Biochemist: The target is a tyrosine specific protein phosphatases domain-containing protein from unclassified Acidobacteriota.

Target sequence: MSFDRVTELVWVGSRVASRDDYRRLCAQGIRACVDMKQEGADPWAFEAFLWLPTPDHEPPTEIHLRLGVAFLRECEAEGLPVFVTCQAGVGRSPTLVLAHLLSGRFREAGVQTALEFLRARRPLVRPSPGQIEAARRAASGLGETSPSLDPVAPGTS

Starting nanobody, numbered sequentially along the chain: QVQLVESGGGLVQAGGSLRLSCAVSGRIDSNYAMGWFRQAPGKEREFVAGISLRTGSTYVADSAKGRFTISRDNAKNSVYLQMDSLKPEDTALYYCAAARNVPVSRITDVAFYDYWGQGTQVTVSS

In silico complex, binder last:
């Protein structure tokens, strides 16, 4: 099992295949999970669990990416560390994390920059061109993070 | 976990100097970069200066080249911004920031910085 921290609260990695794998994630303070394997969900005892079944090597659906980003946004707003997983943690789960980054932190910086950020933290990340395009398309429809709190500083947005 | 606390801001006459300090609490290693960013009223936060902890290489924004110098003191776990020849345009809230596993090509990119201080105000009067 391998897993990496991408942002303060969002982690990405391979399948939670055993009780020991689950305990390692808990030791990092992880409390929520998004599982993207069509072949089966591994919910263990996570406090919040979202299953977005995606066939291996295929792009997640737009609906799944929207639901996944909403889940990640809510976890971040609540300070809840969340793990995004598929089988190898290379394609499907990084696609959701990429969509999340593009819908917020990297909205202006774009796909190449967001993917560089993600791969700098998990070098194993290798989403297909179709997966990258699905993430970009889903993110363009979502806008900025929810909840949306504008800075109180004058003249900035 | 990394925490950053800036100090050294204040009011200074144009042409004067200030030295900003950033105290780093927690452990950082050679895979980090440290940066100074600033935000003036009505403007977006912008890169001022950065240092790669892996190479010691420094980077300074064009608007500050020849006037500002970034340095570090490993013994004190601190990063400094020496600001000379200050102009009214330098008036801003100055932030210290740290980025984990940042590529050198992205050291100027605000989006890559994970940890931020609360900022210290620099005001340059004409």
């Amino acid at each position: 099992m391998s897993f990496d921290r991408v942002t303060e609260l969002v982690w990405v990695g391979s399948r939670v295949a055993s009780r020991d794998d689950y305990r390692r994630l808990c030791a990092q303070g992880i409390r929520a999970c998004v599982d993207m394997k069509q072949e089966g969900a591994d919910p263990w005892a996570f406090e919040a669990f979202l299953w977005l079944p995606t066939p291996d090597h295929e792009p997640p659906t737009e609906i799944h990416l929207r639901l996944g980003v909403a889940f990640l946004r809510e976890c971040e707003a609540e300070g809840l560390p969340v793990f995004v997983t598929c089988q190898a943690g290379v394609g499907r789960s990084p696609t959701l994390v990429l969509a999340h980054l593009l819908s917020g932190r990297f909205r202006e910086a774009g796909v190449q920059t967001a993917l560089e950020f993600l791969r700098a933290r998990r070098p194993l990340v290798r989403p297909s061109p179709g997966q990258i395009e699905a993430a970009r398309r889903a993110a363009s429809g979502l806008g900025e993070t929810s909840p949306s709190l504008d800075p109180v500083a004058p003249g900035t947005s | 976990q990394v925490q950053l606390v800036e100090s050294g801001g204040g009011l200074v006459q144009a042409g004067g100097s200030l030295r900003l300090s950033c105290a780093v609490s927690g452990r950082i290693d050679s895979n980090y970069a440290m940066g100074w960013f600033r935000q003036a009223p009505g403007k977006e936060r912008e890169f001022v200066a950065g240092i790669s902890l892996r190479t010691g290489s420094t980077y300074v924004a064009d608007s500050a080249k020849g006037r500002f110098t970034i340095s570090r003191d490993n013994a004190k776990n601190s990063v400094y911004l020496q600001m000379d020849s200050l102009k009214p345009e330098d008036t801003a809230l100055y932030y210290c920031a740290a980025a984990r596993n940042v590529p050198v090509s992205r050291i100027t990119d605000v989006a890559f910085y994970d940890y931020w201080g609360q900022g210290t105000q620099v005001t340059v009067s004409s």

All structures and binding effects here are computed predictions, not measurements.

What happens in the first step, with the binder replacements D109Y and D114Q?

Structural biologist: Both lie in CDR3, where D109 grazes target T113 and D114 forms salt bridges with target R105 and R121. The result is a predicted loss, so the starting design remains the baseline. No reliable pose emerges, but neutral glutamine would give up the charge pairing with those arginines.

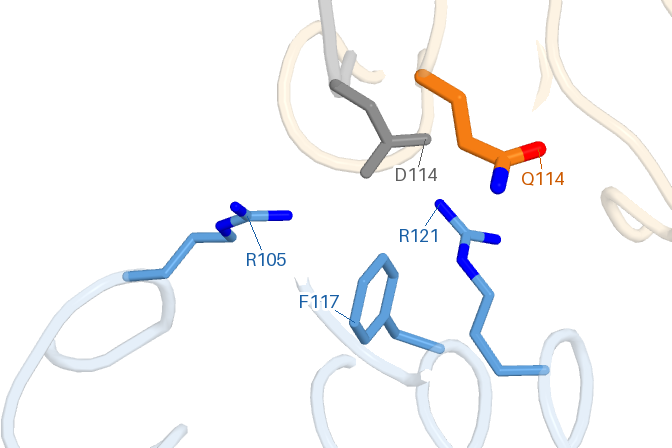
D114Q near target R105, F117 and R121, with the old side chain gray, the new one orange and target residues blue. The close-ups each come from a single predicted structure, whose polar contacts are dashed; a bond that most other predictions lack is treated as absent in the text.

Biochemist: What about R100E, A111M and D114L, all in CDR3?

Structural biologist: R100 makes backbone-mediated hydrogen bonds with target R5 and R121, but its positive charge sits close to theirs. A111 rests against target F106 and bonds through its backbone to target R105, a partner of D114. This variant is predicted to bind more weakly. Its placement is uncertain, though removing the charge of D114 may again contribute.

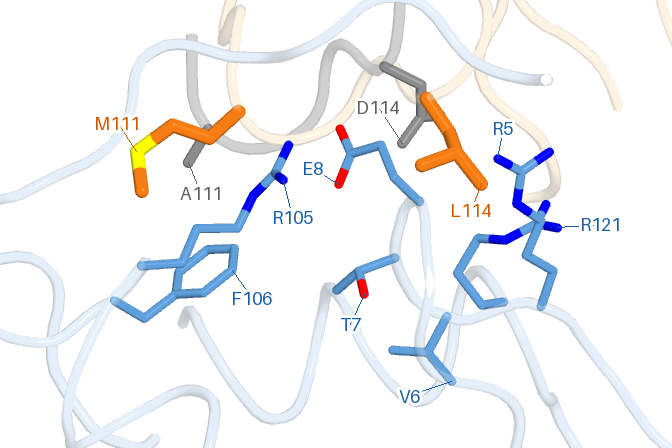
D114L and A111M, with target residues including R105, F106 and R121.

Biochemist: And M34L, T108S and A111L?

Structural biologist: M34 in CDR1 and T108 in CDR3 make no lasting target contact, while A111 meets target R105 and F106. Together the replacements bring a predicted gain and become the baseline. L111 keeps alanine's contacts, L34 and S108 stay out of contact, and binder F112 loses its packing against target F106. Leucine may cover that aromatic ring better, but its contribution isn't isolated.

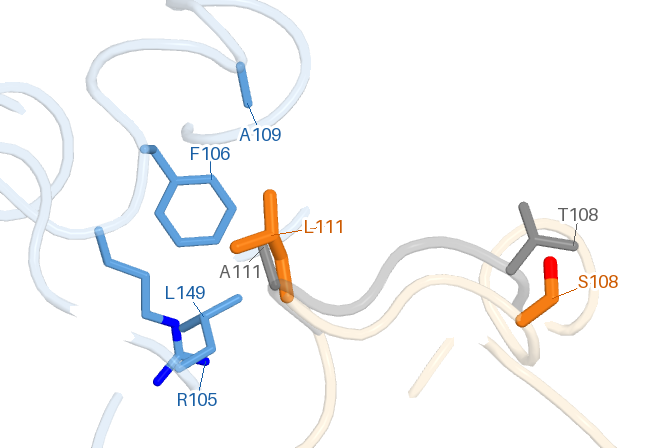
A111L and T108S, with target R105, F106, A109 and L149.

Biochemist: How do N101R and L111S fare on that baseline?

Structural biologist: N101 in CDR3 only brushes target A120 and R121, and L111 lies against target F106. The pair gives a large predicted loss, with no dependable pose. Serine would offer less nonpolar surface, and arginine would add positive charge near target R121.

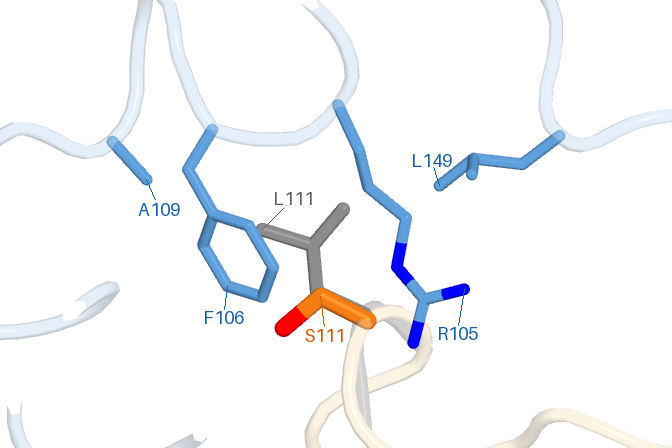
L111S laid onto the earlier pose, beside target R105, F106, A109 and L149.

Biochemist: What follows from R100Y, R106Y and Y115K?

Structural biologist: In CDR3, R100 sits near target R5, Y115 hydrogen-bonds to that same arginine, and R106 lies along target T113 and E116, forming a salt bridge with the latter. Binding is predicted to be much weaker. The new contacts are unresolved, but tyrosine cannot replace the salt bridge, and lysine may repel target R5.

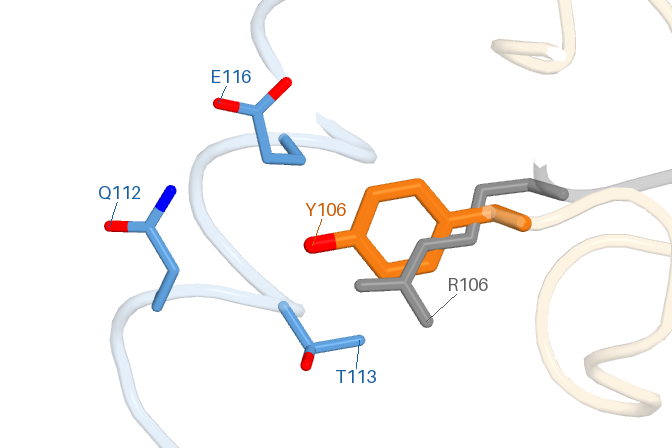
Binder R106Y beside target Q112, T113 and E116.

Biochemist: Suppose the step is A33F, R100L and L111A.

Structural biologist: A33 in CDR1 has no stable target contact, R100 is close to target R5, and L111 touches target R105 and F106. Predicted binding is about unchanged, so the baseline stays. L100 packs against target R121 and bonds to it through the backbone, while A111 keeps leucine's contacts. Binder Y32 gains a hydrogen bond to target R5, and binder F112 regains target F106. Relief of charge repulsion might offset the smaller side chain at 111.

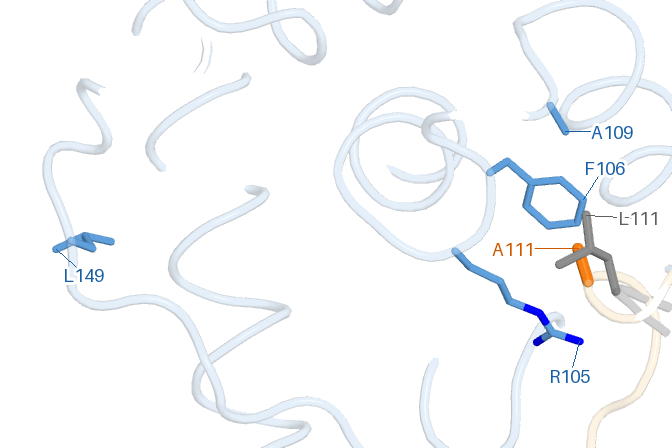
L111A beside target R105, F106, A109 and L149.

Biochemist: What do L111D and Y115H do?

Structural biologist: They replace the leucine against target F106 and the tyrosine bonded to target R5. The predicted loss is large, and no pose is trustworthy. Aspartate probably suits the aromatic surface poorly, and the shorter histidine may not reach the arginine.

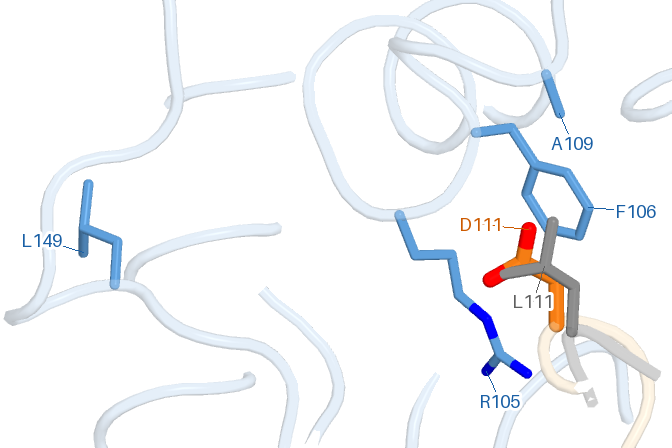
L111D beside target R105, F106, A109 and L149.

Biochemist: And Y32A, L111M and F112Y?

Structural biologist: Y32 in CDR1 has no persistent contact in the baseline, and L111 meets target F106. F112 in CDR3 nestles against target helix residues T113, E116 and F117, with a backbone bond to target R121. The variant is predicted to bind far more weakly and cannot be placed reliably. Tyrosine's hydroxyl may be hard to accommodate against the helix, though the other replacements could also matter.

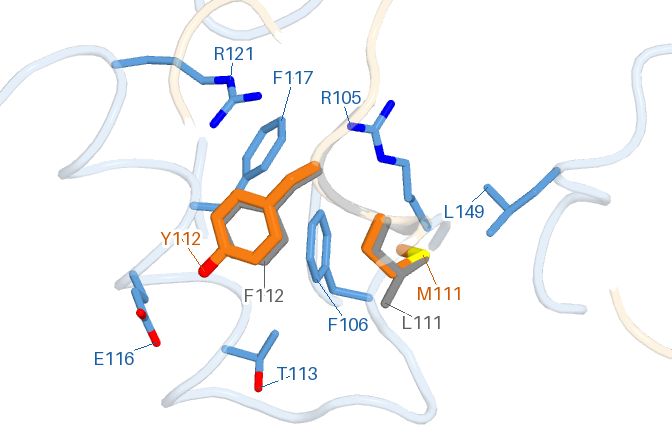
F112Y and L111M laid onto the earlier pose, near target F106, T113, E116 and F117.

Biochemist: How about A33F with R100W?

Structural biologist: A33 makes no regular contact, and R100 faces the like charge of target R5. This is a large predicted gain, and both replacements enter the baseline. W100 packs against target R5, V6, T7 and R121, with a backbone bond to R121, and binder Y32 hydrogen-bonds to target R5. F33 stays out of contact, so tryptophan is the likelier cause. It removes a repulsive charge, as leucine does, and its broad ring can also cover more surface.

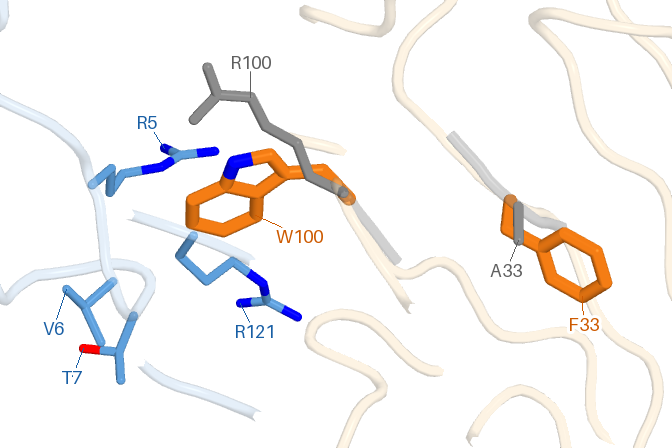
R100W and A33F, with target R5, V6, T7 and R121.

Biochemist: What happens with N101Y and L111I?

Structural biologist: N101 skims target A120 and R121, while L111 has its backbone bond to target R105 and its side chain on target F106. A large predicted loss follows. The pose shifts, Y101 still makes only glancing contact, I111 keeps the packing but loses the bond, and W100 leaves target V6. Isoleucine's branching near the backbone may disturb the loop, as might the bulky tyrosine.

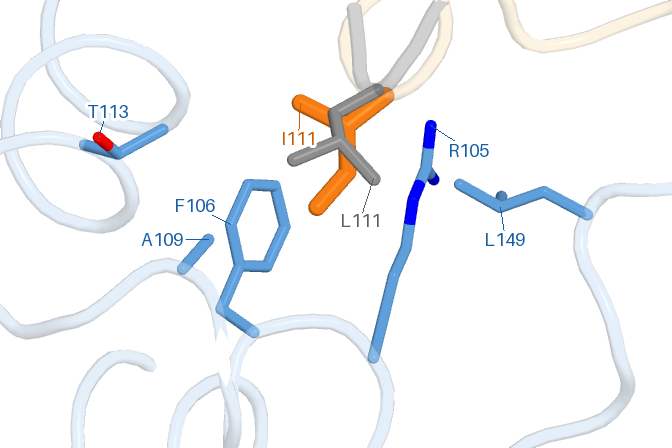
L111I with the old binder laid onto the new pose, near target R105, F106, A109 and T113.

Biochemist: And Y113D with D114Y?

Structural biologist: The backbone of binder Y113 bonds to target R105, and D114 pairs with target R105 and R121. Much weaker binding is predicted, without a settled pose. Moving the negative charge one position along apparently cannot substitute for the original salt bridges.

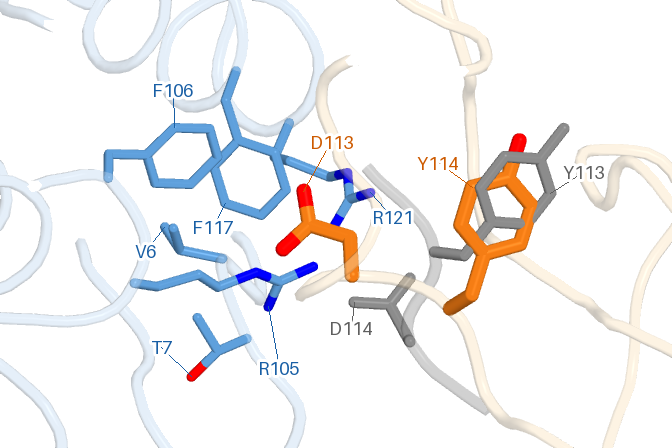
Y113D and D114Y laid onto the earlier pose, near target R105, F106, F117 and R121.

Biochemist: What about F33A and V110T?

Structural biologist: Neither F33 in CDR1 nor V110 in CDR3 touches the target consistently. The variant is predicted to bind more tightly and becomes the baseline. A33 and T110 remain out of contact too, while binder N101 gains a hydrogen bond to the backbone of target A120 and W100 loses target V6. The contacts don't clearly explain the gain, but F33 appears dispensable.

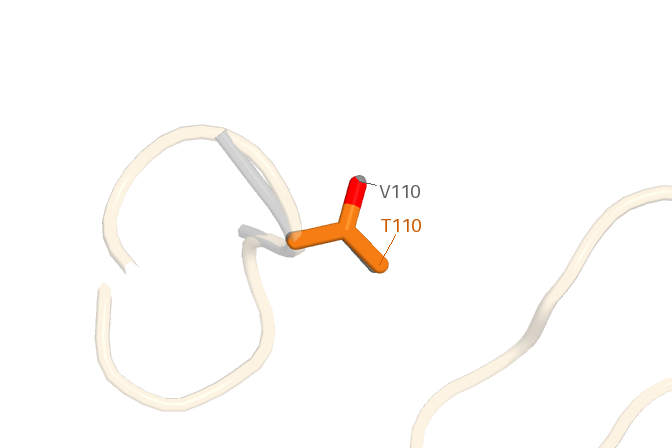
V110T, with no target residue close enough to be drawn.

Biochemist: How does the binder respond to W100R, L111A and F112W?

Structural biologist: W100 covers target R5, T7 and R121, L111 lies against target R105 and F106, and F112 sits on target T113 and F117. The step brings a large predicted loss and no credible pose. Arginine presumably restores the repulsion, alanine may reduce packing, and tryptophan may crowd the helix.

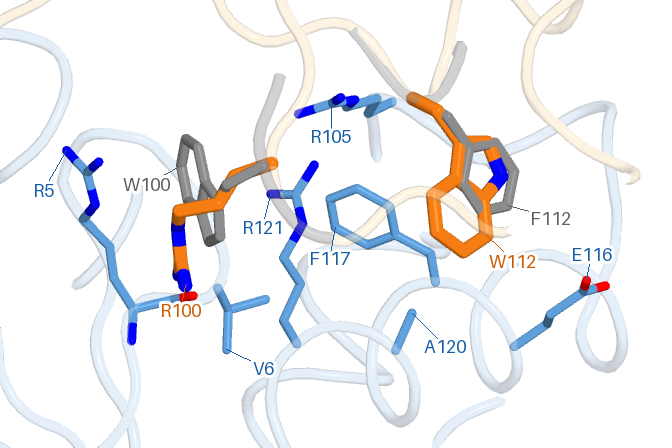
F112W and W100R laid onto the earlier pose, near target R5, E116, F117 and R121.

Biochemist: And to R106M, F112L and Y115V?

Structural biologist: Binder R106 hydrogen-bonds to target T113 and pairs with target E116. F112 contacts the same helix, and Y115 bonds to target R5 while resting on target E8. This design is predicted to bind much more weakly. Its geometry is uncertain, but losing a salt bridge, hydrogen bonds and aromatic surface together could account for that.

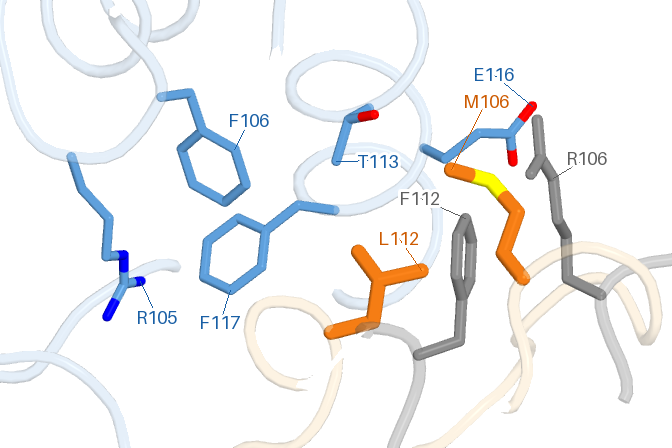
F112L and R106M, with target R105, F106, T113, E116 and F117.

Biochemist: What of L111I, F112L and Y115F?

Structural biologist: The old side chains meet the target at R105 and F106, at T113 and F117, and at R5 and E8, respectively. The predicted loss is large, and the new contacts can't be assigned. Although the replacements are conservative, they alter branching, remove a ring and delete a hydroxyl, which suggests that hydrophobicity alone isn't enough.

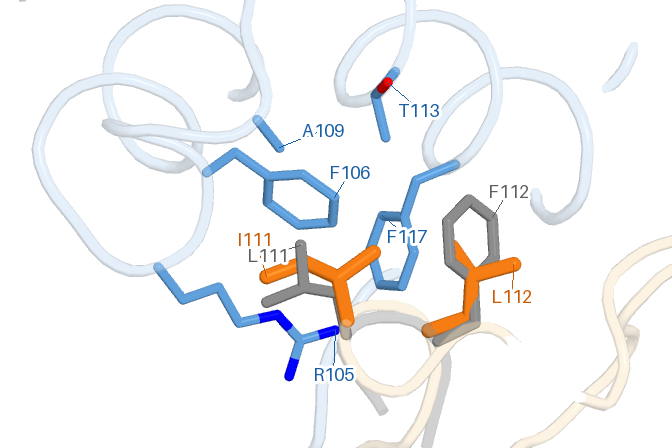
F112L and L111I, with target R105, F106, A109, T113 and F117.

Biochemist: How do W100L and F112W compare with the baseline?

Structural biologist: W100 spans target R5, T7 and R121, and F112 rests on target T113 and F117. Predicted binding is far weaker. L100 retains only target R121, while W112 leaves target T113 and lies against E116, F117 and A120. Binder P103 loses its packing on target A120, and binder R106 and Y113 lose their hydrogen bonds to target T113 and R105. The larger ring may displace the loop, while leucine covers less surface.

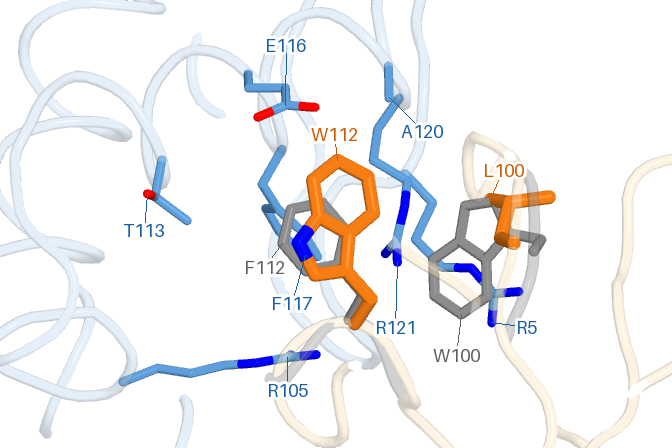
F112W and W100L, with target residues including R5, T113, F117, A120 and R121.

Biochemist: What do Y32H, F112N and Y115V do?

Structural biologist: Y32 grazes target R5, F112 lies on target T113 and F117, and Y115 meets target R5 and E8. The variant is predicted to bind far more weakly, with no clear pose. Small, polar asparagine is probably a poor partner for target F117, and valine cannot supply tyrosine's hydrogen bond.

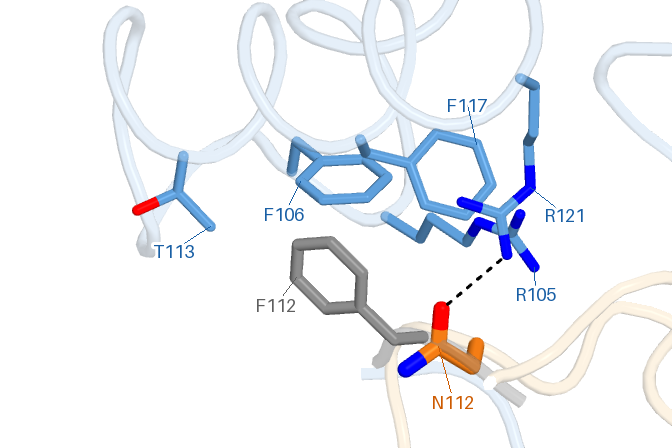
F112N beside target R105, F106, T113, F117 and R121.

Biochemist: And W100M with D114N?

Structural biologist: Besides its packing, W100 hydrogen-bonds to the backbone of target R5, and D114 bridges target R105 and R121. The step gives a large predicted loss. M100 touches only target R5, and N114 hydrogen-bonds to target R121 without the salt bridges. Binder F112 picks up target E116, but N101 loses its bond to target A120. Reduced packing and lost charge pairing probably both contribute.

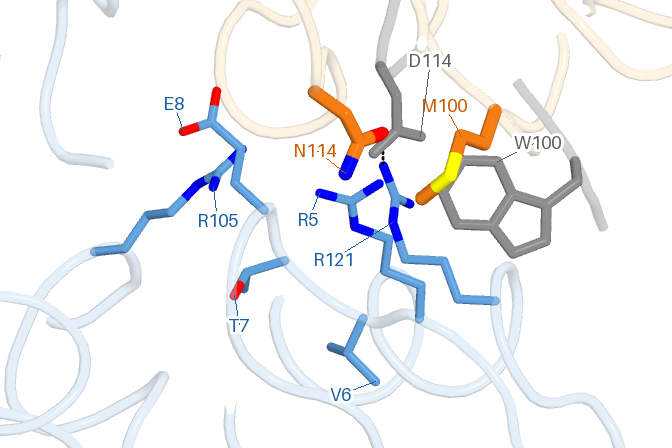
W100M and D114N, with target residues including R5, T7, R105 and R121.

Biochemist: Which design comes out best overall?

Structural biologist: The one carrying M34L, R100W, T108S, V110T and A111L, which has a confidently modelled interface and is predicted to bind far more tightly than the start.

Its sequence: QVQLVESGGGLVQAGGSLRLSCAVSGRIDSNYALGWFRQAPGKEREFVAGISLRTGSTYVADSAKGRFTISRDNAKNSVYLQMDSLKPEDTALYYCAAAWNVPVSRISDTLFYDYWGQGTQVTVSS

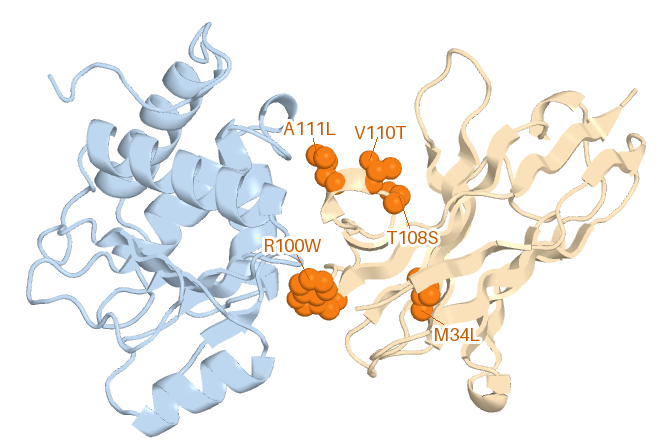
The whole final complex, with the target pale blue, the binder pale orange and side chains that differ from the start as orange spheres.

Biochemist: So what does this target want from a binder?

Structural biologist: The predictions favor an interface carried by CDR3. They favor tryptophan at 100 against target R5, T7 and R121, leucine at 111 against target R105 and F106, and phenylalanine at 112 against target T113 and F117. Around these, binder D114 pairs with target R105 and R121, binder R106 pairs with target E116, and binder Y115 hydrogen-bonds to target R5.

They disfavor positive charge near the target's arginines, loss of the acid at 114, bulky residues at 101, polar or beta-branched residues at 111, and changes to the rings at 112 and 115. Because the replacements come in groups, each of these preferences is an inference.